The challenge at this site on TsaE, a tRNA threonylcarbamoyladenosine biosynthesis protein from Sphingomonas endophytica, is that oily side chains lie among many acidic ones. A binder has to cover the former without stranding the latter away from water or a partner.

Target sequence: MRGERRLVDAAATEAAGAQLAASLRAGDVVTLSGDLGAGKTSFARGVLAALGLAEEAPSPTFAIVQPYEPPEVRLDVLHIDLYRLDDPAEVEELGLDEARHDAALLVEWPERAGPGYWPDALALHIAIEQDGARRLTWAAPDAWDGRWPR

The starting minibinder has 91 residues and meets the site with two helices: QELADIFRRVRRLLALLARRSRGRSRSSDDDDDIPFYFAAYILYQLRRFRRRAAGSGSFTREELEELDAAIEAIEELLEALERRRARRSSQ

A model of the two together, with the target as the first chain:
């Protein structure tokens, strides 16, 4: 199922992330694509804040994988940024398919893993429009019916 | 079998950490933190597995002690990496 939403500012991007958090479960994968500065991290921050994170989440670009777990959040989440990984074999070495049994994955720069790496993911894309607003587009697999958009 | 799987994953992450550490430019402070973050991720995985193992009743005392030893080794690695980061920041 496909759709789109206009995000007028960073607060709207974070609010969209917060809406996703209400439906998120262990085992889920959400991919966030888009150009540098499009708002992928703002979206992820909205998710984490709605899950209970008290402090603003740092960008995971340097950490590559940033785990969050109870009691800081109510659901285990790995916030992942693949930008710095040049080789898809390095993505495989992160062991994310095993880790997702107990956690949800928020994956920035999913294209570094190669096409079709997570066929069951909610695939989100954020584009910058001419007026500075963002356009959120998505492709939701059947497993996400009734969970996104809400 | 599950114990062998988690140690195989840890070994692969340590190998990735070692490769990324050898290829670092000295001029990038951000790249110097990558080994710390990989070690933290390894520790996260070991601690998650340890909690599952404790609740399952499927693991011997010796197996749980082996997990605890691995966790302690990664904790020591994190402390060493923290000390290196602190020394660079104070210069």
């Amino acid at each position: 199922m496909r759709g789109e939403r206009r995000l007028v500012d960073a607060a709207a991007t974070e609010a969209a992330g917060a809406q996703l958090a209400a439906s998120l479960r262990a085992g889920d994968v959400v991919t966030l694509s888009g150009d540098l500065g499009a708002g992928k991290t703002s979206f992820a921050r909205g998710v984490l804040a709605a899950l209970g994170l008290a402090e603003e989440a740092p960008s995971p670009t340097f950490a590559i994988v940033q785990p969050y777990e109870p009691p800081e959040v109510r659901l285990d989440v790995l916030h992942i940024d693949l930008y710095r990984l040049d080789d898809p074999a390095e993505v495989e070495e992160l062991g994310l398919d095993e880790a997702r049994h107990d956690a949800a994955l928020l994956v920035e720069w999913p294209e570094r893993a190669g096409p079709g790496y997570w066929p069951d993911a909610l695939a989100l894309h954020i584009a910058i429009e001419q007026d500075g607003a963002r356009r959120l587009t998505w492709a939701a697999p059947d497993a996400w019916d009734g969970r996104w958009p809400r | 079998q599950e114990l062998a799987d988690i140690f195989r994953r840890v070994r692969r992450l340590l190998a990735l950490l070692a490769r990324r550490s050898r290829g670092r430019s000295r001029s990038s402070d951000d790249d110097d933190d990558i080994p710390f973050y990989f070690a933290a991720y390894i520790l996260y995985q070991l601690r998650r597995f340890r909690r599952r193992a404790a609740g399952s009743g499927s693991f011997t005392r010796e197996e749980l002690e082996e997990l605890d030893a691995a966790i302690e080794a990664i904790e020591e690695l994190l402390e060493a990496l923290e000390r290196r980061r602190a020394r660079r920041s104070s210069q």

All structures and binding effects here are computed, not measured. Each round alters the template, the best design so far.

## Round 1: Two aromatic side chains

Once p.Leu16Phe + p.Phe38Tyr is introduced, binding is expected to decrease. Binder residue 16 expands its reach from target Glu90 to include Ile64, Leu85, Glu93 and Leu94, while residue 38 stays against Ile64. Binder Asp31 loses its salt bridge to target Arg84. Broader contact evidently need not mean a better fit.

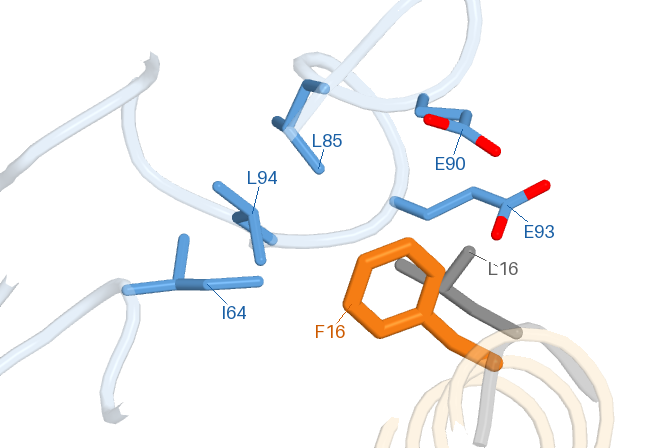
p.Leu16Phe near target Ile64, Leu85, Glu90 and Leu94, with the old side chain gray, the new one orange and target residues blue. Here and below, any dashes link polar atoms that lie close in one sampled model; the text goes by what most predictions agree on, which may be fewer bonds.

## Round 2: Charges on the first helix

The p.Arg12Lys + p.Leu13Glu variant has far lower predicted affinity than the template and no reliable pose. Binder Arg12 only grazes target Glu93, but Leu13 rests on target Leu94. A carboxylate beside that oily residue, on an acidic surface, is plausibly the greater problem.

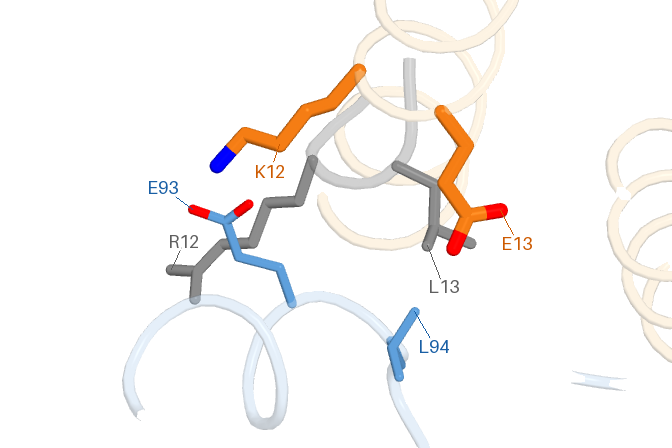
p.Arg12Lys + p.Leu13Glu beside target Glu93 and Leu94.

## Round 3: Positions 9 and 13

Compared with the template, p.Arg9Lys + p.Leu13Tyr is predicted to reduce affinity sharply. The binder's Arg9 and Leu13 originally touch target Glu98 and Leu94, respectively. The variant has no dependable pose, and neither substitution can be blamed alone.

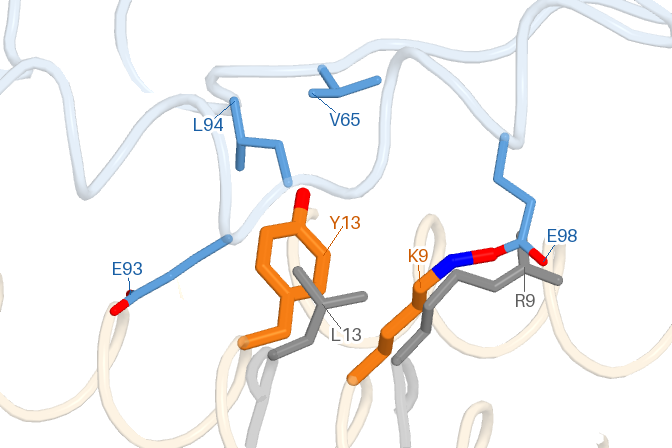
p.Arg9Lys + p.Leu13Tyr with target Val65, Glu93, Leu94 and Glu98.

## Round 4: Methionine on the second helix

With p.Tyr41Met applied, modelled binding is reduced and the pose becomes uncertain. Binder Tyr41 lies against target Val65 and Leu94 and hydrogen-bonds to the Leu94 backbone. Methionine stays hydrophobic but lacks the flat ring and hydroxyl, so both may matter.

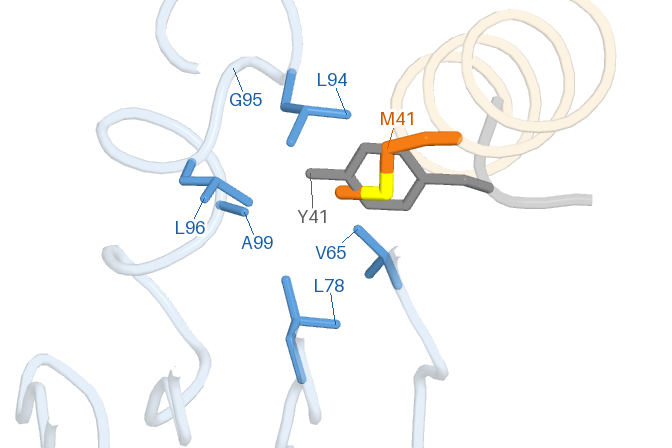
p.Tyr41Met among target Val65, Leu78 and Leu94.

## Round 5: A longer acid

Swapped into the template, p.Asp30Glu leaves predicted binding about level. Binder Asp30 touches target Phe62, whereas glutamate finds no lasting partner. That contact seems dispensable, and the template stays.

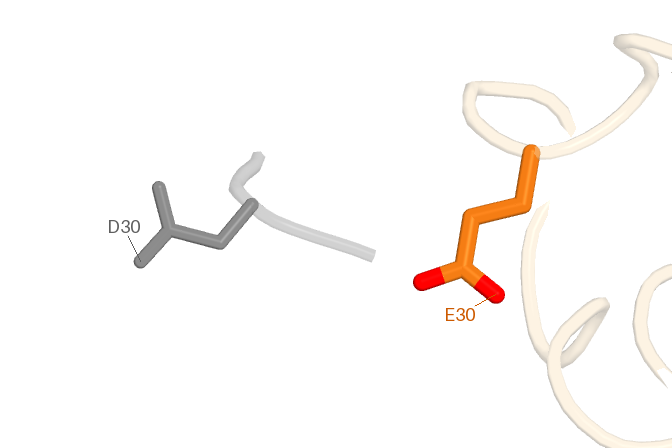
p.Asp30Glu, with the old binder overlaid on the new pose and no target residue near enough to draw.

## Round 6: Phenylalanine and proline

The p.Leu16Phe + p.Arg51Pro variant is computed to bind less strongly, with no trustworthy pose. Binder Leu16 originally contacts target Glu90, and Arg51 pairs with target Glu69. Proline removes that charge and may distort the helix, though Phe16 has now appeared in two setbacks.

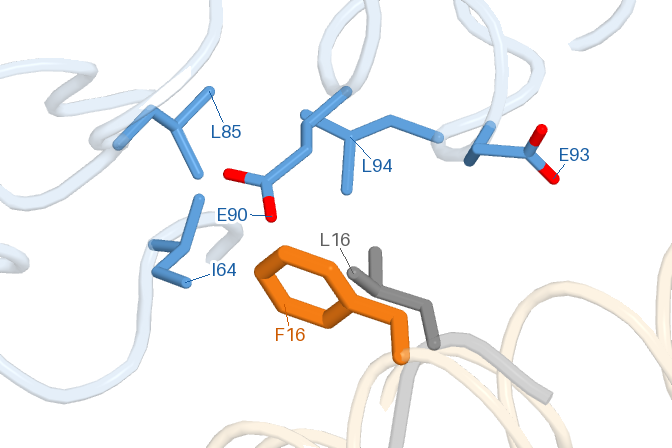
p.Leu16Phe near target Ile64, Leu85, Glu90 and Leu94.

## Round 7: Glutamine and methionine

Once p.Tyr41Gln + p.Arg52Met is in place, binding is expected to fall steeply, and no clear pose emerges. Binder Arg52 only brushes target Asp102, making Tyr41 the likelier loss. Glutamine can hydrogen-bond but offers little nonpolar surface to target Val65 and Leu94.

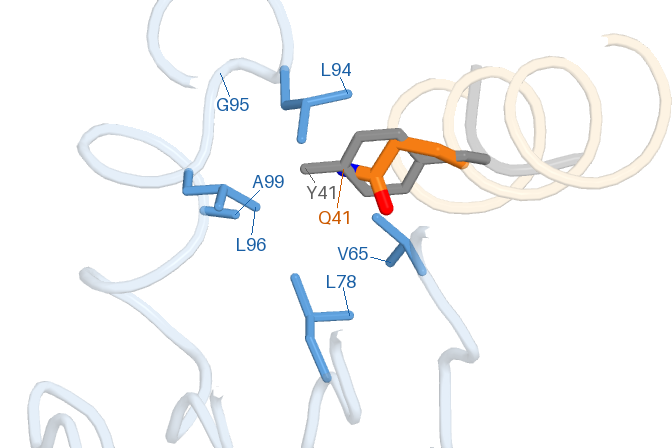
p.Tyr41Gln among target Val65, Leu78 and Leu94.

## Round 8: Replacing two arginines

For p.Arg9Leu + p.Arg19Glu, predicted affinity is decreased. Binder residue 9 moves from target Glu98 to Leu94, and residue 19 gives up its salt bridge to Glu93, probably because the charges now repel. The pose shifts, and binder Leu13 and Leu16 lose their packing.

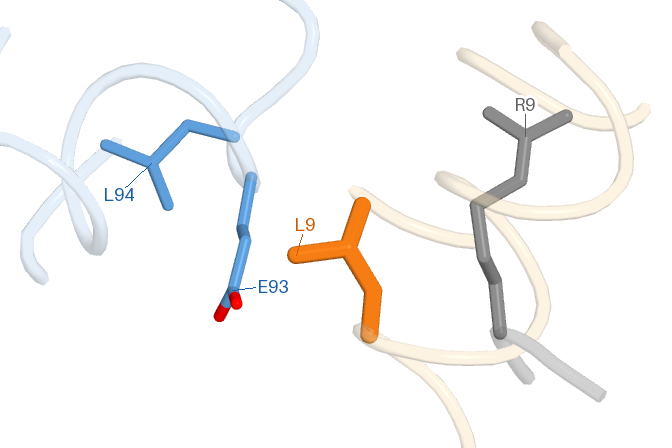
p.Arg9Leu near target Glu93 and Leu94, with the old binder overlaid on the new pose.

## Round 9: Position 12 alone

Relative to the template, p.Arg12Tyr is predicted to weaken affinity greatly, leaving no reliable pose. Binder Arg12's faint contact with target Glu93 does not explain so large an effect. Its charge may help near the acidic helix, or the ring may fit poorly.

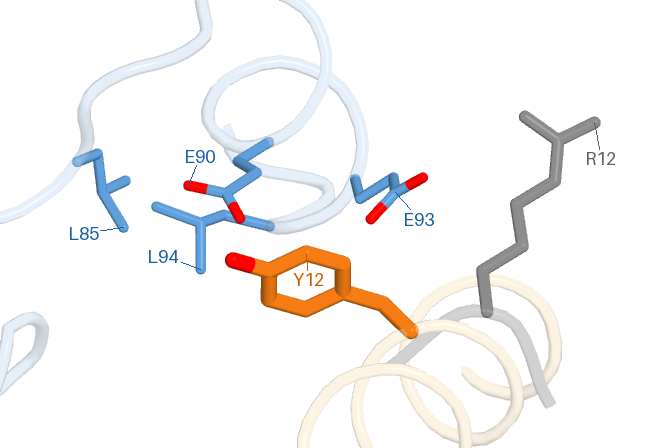
p.Arg12Tyr overlaid on the earlier pose, near target Glu90, Glu93 and Leu94.

## Round 10: Positions 1 and 20

With p.Gln1Met + p.Arg20Val applied, modelled binding is enhanced, and this becomes the template. Binder Met1 reaches target Glu98, where glutamine had no stable contact. Binder Arg20 had paired with target Glu90 and bonded to the Arg84 backbone, but sat close to Arg84's positive charge. Valine lightly touches Ile64, Arg84 and Leu85 instead. Relieving repulsion may help, although the two substitutions cannot be separated.

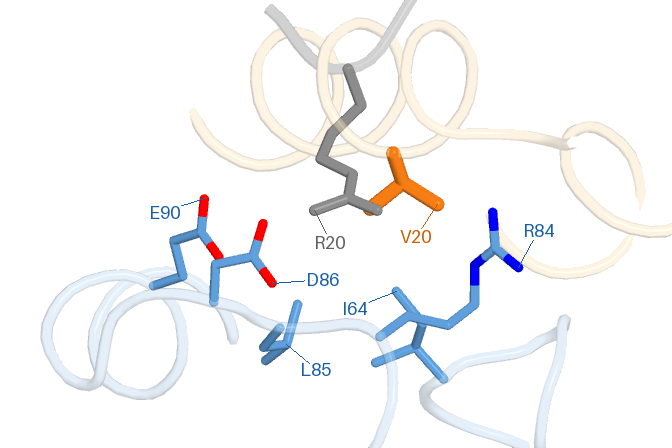
p.Arg20Val beside target Ile64, Arg84, Leu85 and Glu90.

## Round 11: Two aliphatic side chains

Swapped into the new template, p.Arg9Leu + p.Leu16Ile severely impairs predicted binding, and the pose is unresolved. In the template, binder Arg9 touches target Gly95 and pairs with Glu98, while Leu16 rests on Glu90 and Leu94. Leucine cannot form that salt bridge, and isoleucine's branching may disturb packing.

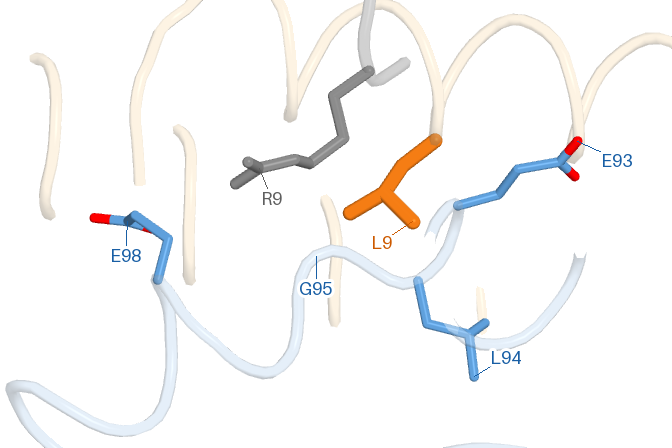
p.Arg9Leu overlaid on the earlier pose, near target Leu94, Gly95 and Glu98.

## Round 12: Two tyrosines

The p.Arg19Tyr + p.Phe38Tyr variant is computed to bind less strongly than the template. Binder residue 19 trades salt bridges with target Glu90 and Glu93 for a hydrogen bond to Asp86, and residue 38 moves from Ile64 to Ala63. Binder Arg48 and Arg52 also release target Glu98. Lost charge pairing is a plausible cause.

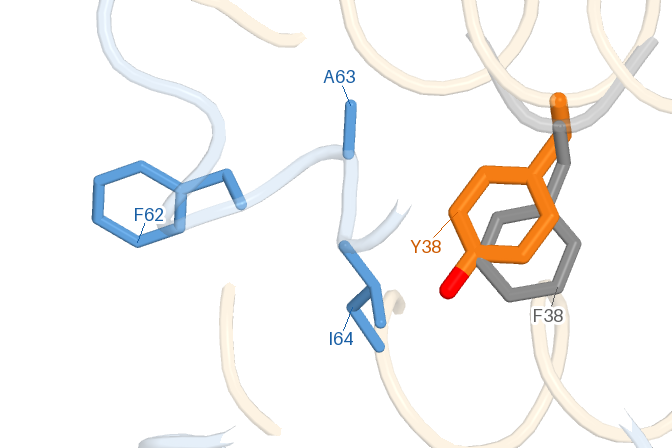
p.Phe38Tyr beside target Phe62, Ala63 and Ile64.

## Round 13: Conservative exchanges

Once p.Val20Ile + p.Arg24Lys is introduced, binding is expected to stay roughly level. Binder Ile20, like valine, skims target Ile64 and Leu85, while both changed positions lose a faint touch on Arg84. These marginal contacts seem to count for little, and the template stays.

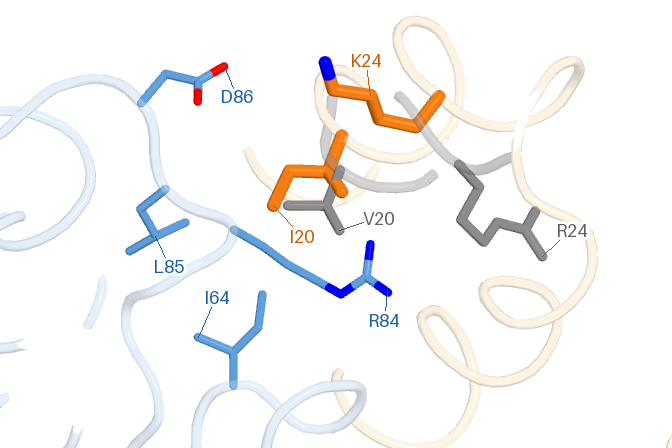
p.Val20Ile + p.Arg24Lys near target Ile64, Arg84 and Leu85.

## Round 14: An amide for a ring

For p.Phe38Asn, predicted affinity is increased, and the substitution is carried forward. Binder residue 38 exchanges packing on target Ile64 for a hydrogen bond to the Ala63 backbone. Binder Leu17 now covers Ile64, Arg24 meets Phe62 and Tyr37 meets Pro58, although salt bridges to target Glu93 and Glu98 disappear. A smaller side chain may let its neighbors settle against this target loop.

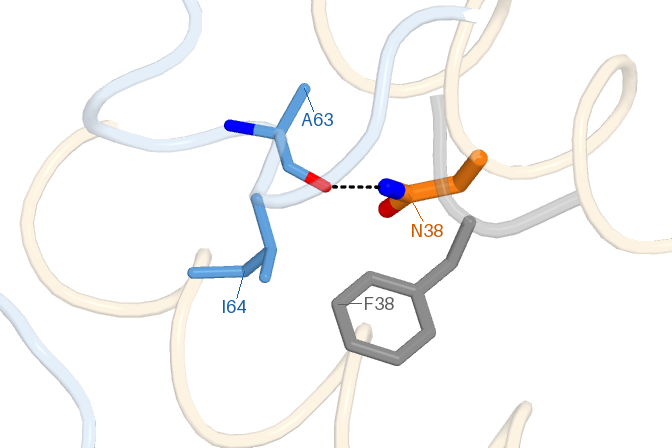
p.Phe38Asn beside target Ala63 and Ile64.

## Round 15: Histidine at position 34

Compared with the template, p.Ile34His is predicted to roughly preserve affinity. Binder residue 34 keeps its contact with target Phe62 and adds Ala63, while binder Ser21 bonds to the Phe62 backbone. The additions bring no clear benefit, so isoleucine stays.

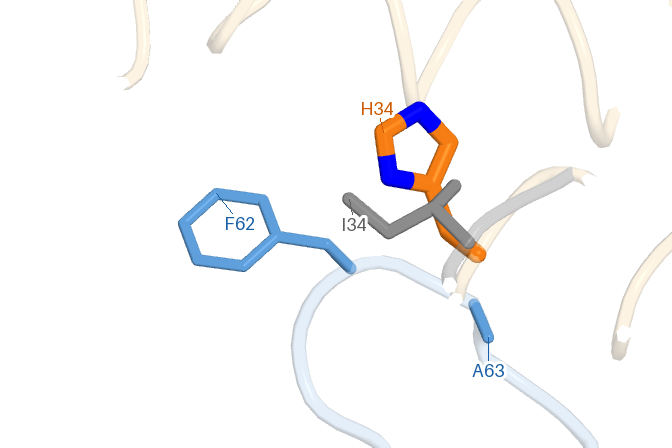
p.Ile34His beside target Phe62 and Ala63.

## Round 16: Two hydroxyl groups

With p.Leu13Tyr + p.Asn38Ser applied, modelled binding is enhanced, giving a new template. Binder Tyr13 retains leucine's packing on target Leu94 and adds a hydrogen bond to the Ala63 backbone. Binder Ser38 only grazes Ala63, surrendering asparagine's bond. Tyr13 fared badly in round 3, alongside Lys9 and Phe38, so it may need room at position 38, arginine at position 9, or both.

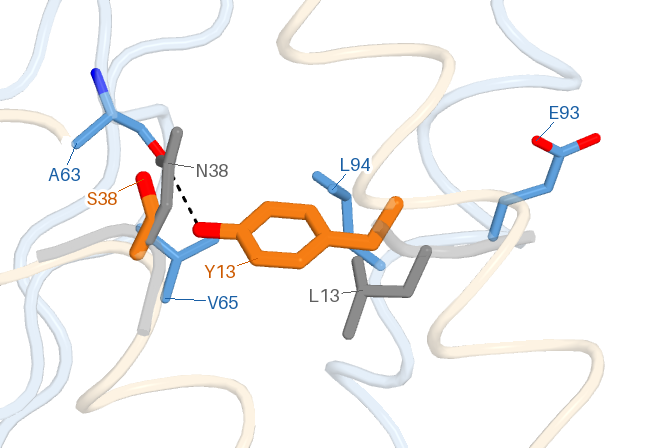
p.Leu13Tyr + p.Asn38Ser with target Ala63, Val65, Glu93 and Leu94.

## Round 17: Two histidines

Swapped into the template, p.Ile34His + p.Tyr41His impairs predicted binding. Binder His34 again adds target Ala63 to Phe62. Binder His41 keeps tyrosine's contacts with target Val65 and Pro67 and its bond to the Leu94 backbone, but loses Leu78. Since His34 was neutral earlier, the smaller, more polar ring at 41 is the likelier cause.

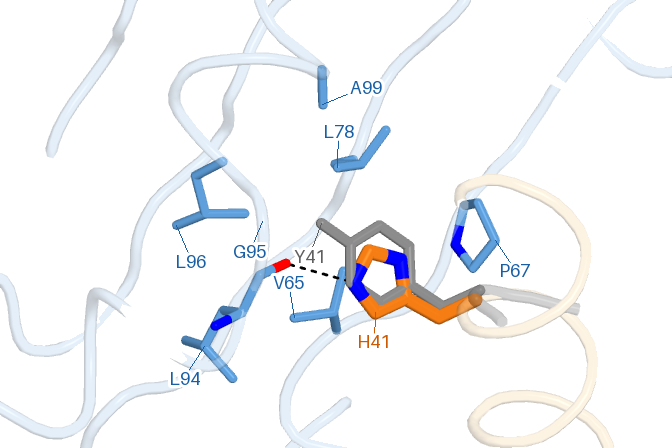
p.Tyr41His among target Val65, Pro67, Leu78 and Leu94.

## What the target wants

The best design comes from round 16 and carries p.Gln1Met + p.Leu13Tyr + p.Arg20Val + p.Phe38Ser. It is predicted to bind far better than the starting design, with a confidently modelled interface.

Final sequence: MELADIFRRVRRYLALLARVSRGRSRSSDDDDDIPFYSAAYILYQLRRFRRRAAGSGSFTREELEELDAAIEAIEELLEALERRRARRSSQ

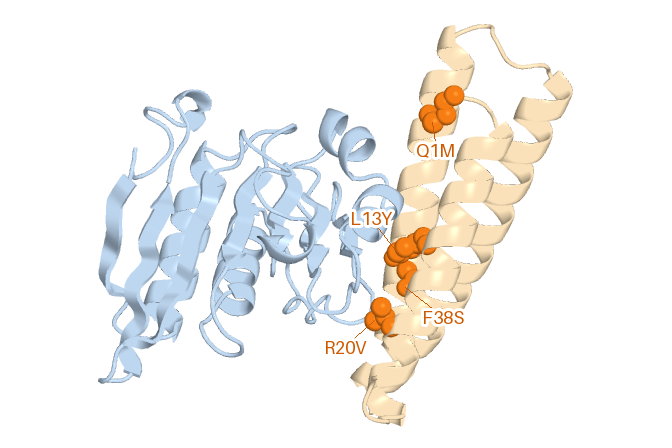
The final complex, with the target pale blue, the binder pale orange and side chains that differ from the start as orange spheres.

The predictions favor an aromatic and aliphatic center. Binder Tyr41 covers target Val65, Pro67 and Leu78 while bonding to the Leu94 backbone. Binder Tyr13 likewise combines packing with a backbone bond, in a design with a small polar residue at 38. The binder's Leu16 and Leu17 cover target Ile64, its Val20 and Ile34 meet Phe62, and its Tyr37 and Tyr44 extend the interface to Pro58 and Glu69.

Around that center, the models favor arginines facing acids: binder Arg9 with target Glu98, Arg12 near Glu93, Arg19 with Asp86 and Glu90, and Arg48 with Asp102. Binder position 20, beside target Arg84, appears better suited to an uncharged aliphatic residue.

The predictions argue against replacing binder Tyr41 or Arg12, placing acids at 13 or 19, or keeping a large ring at 38. Changes to binder Arg9 and Leu16 also look risky, though these were tried only in combination.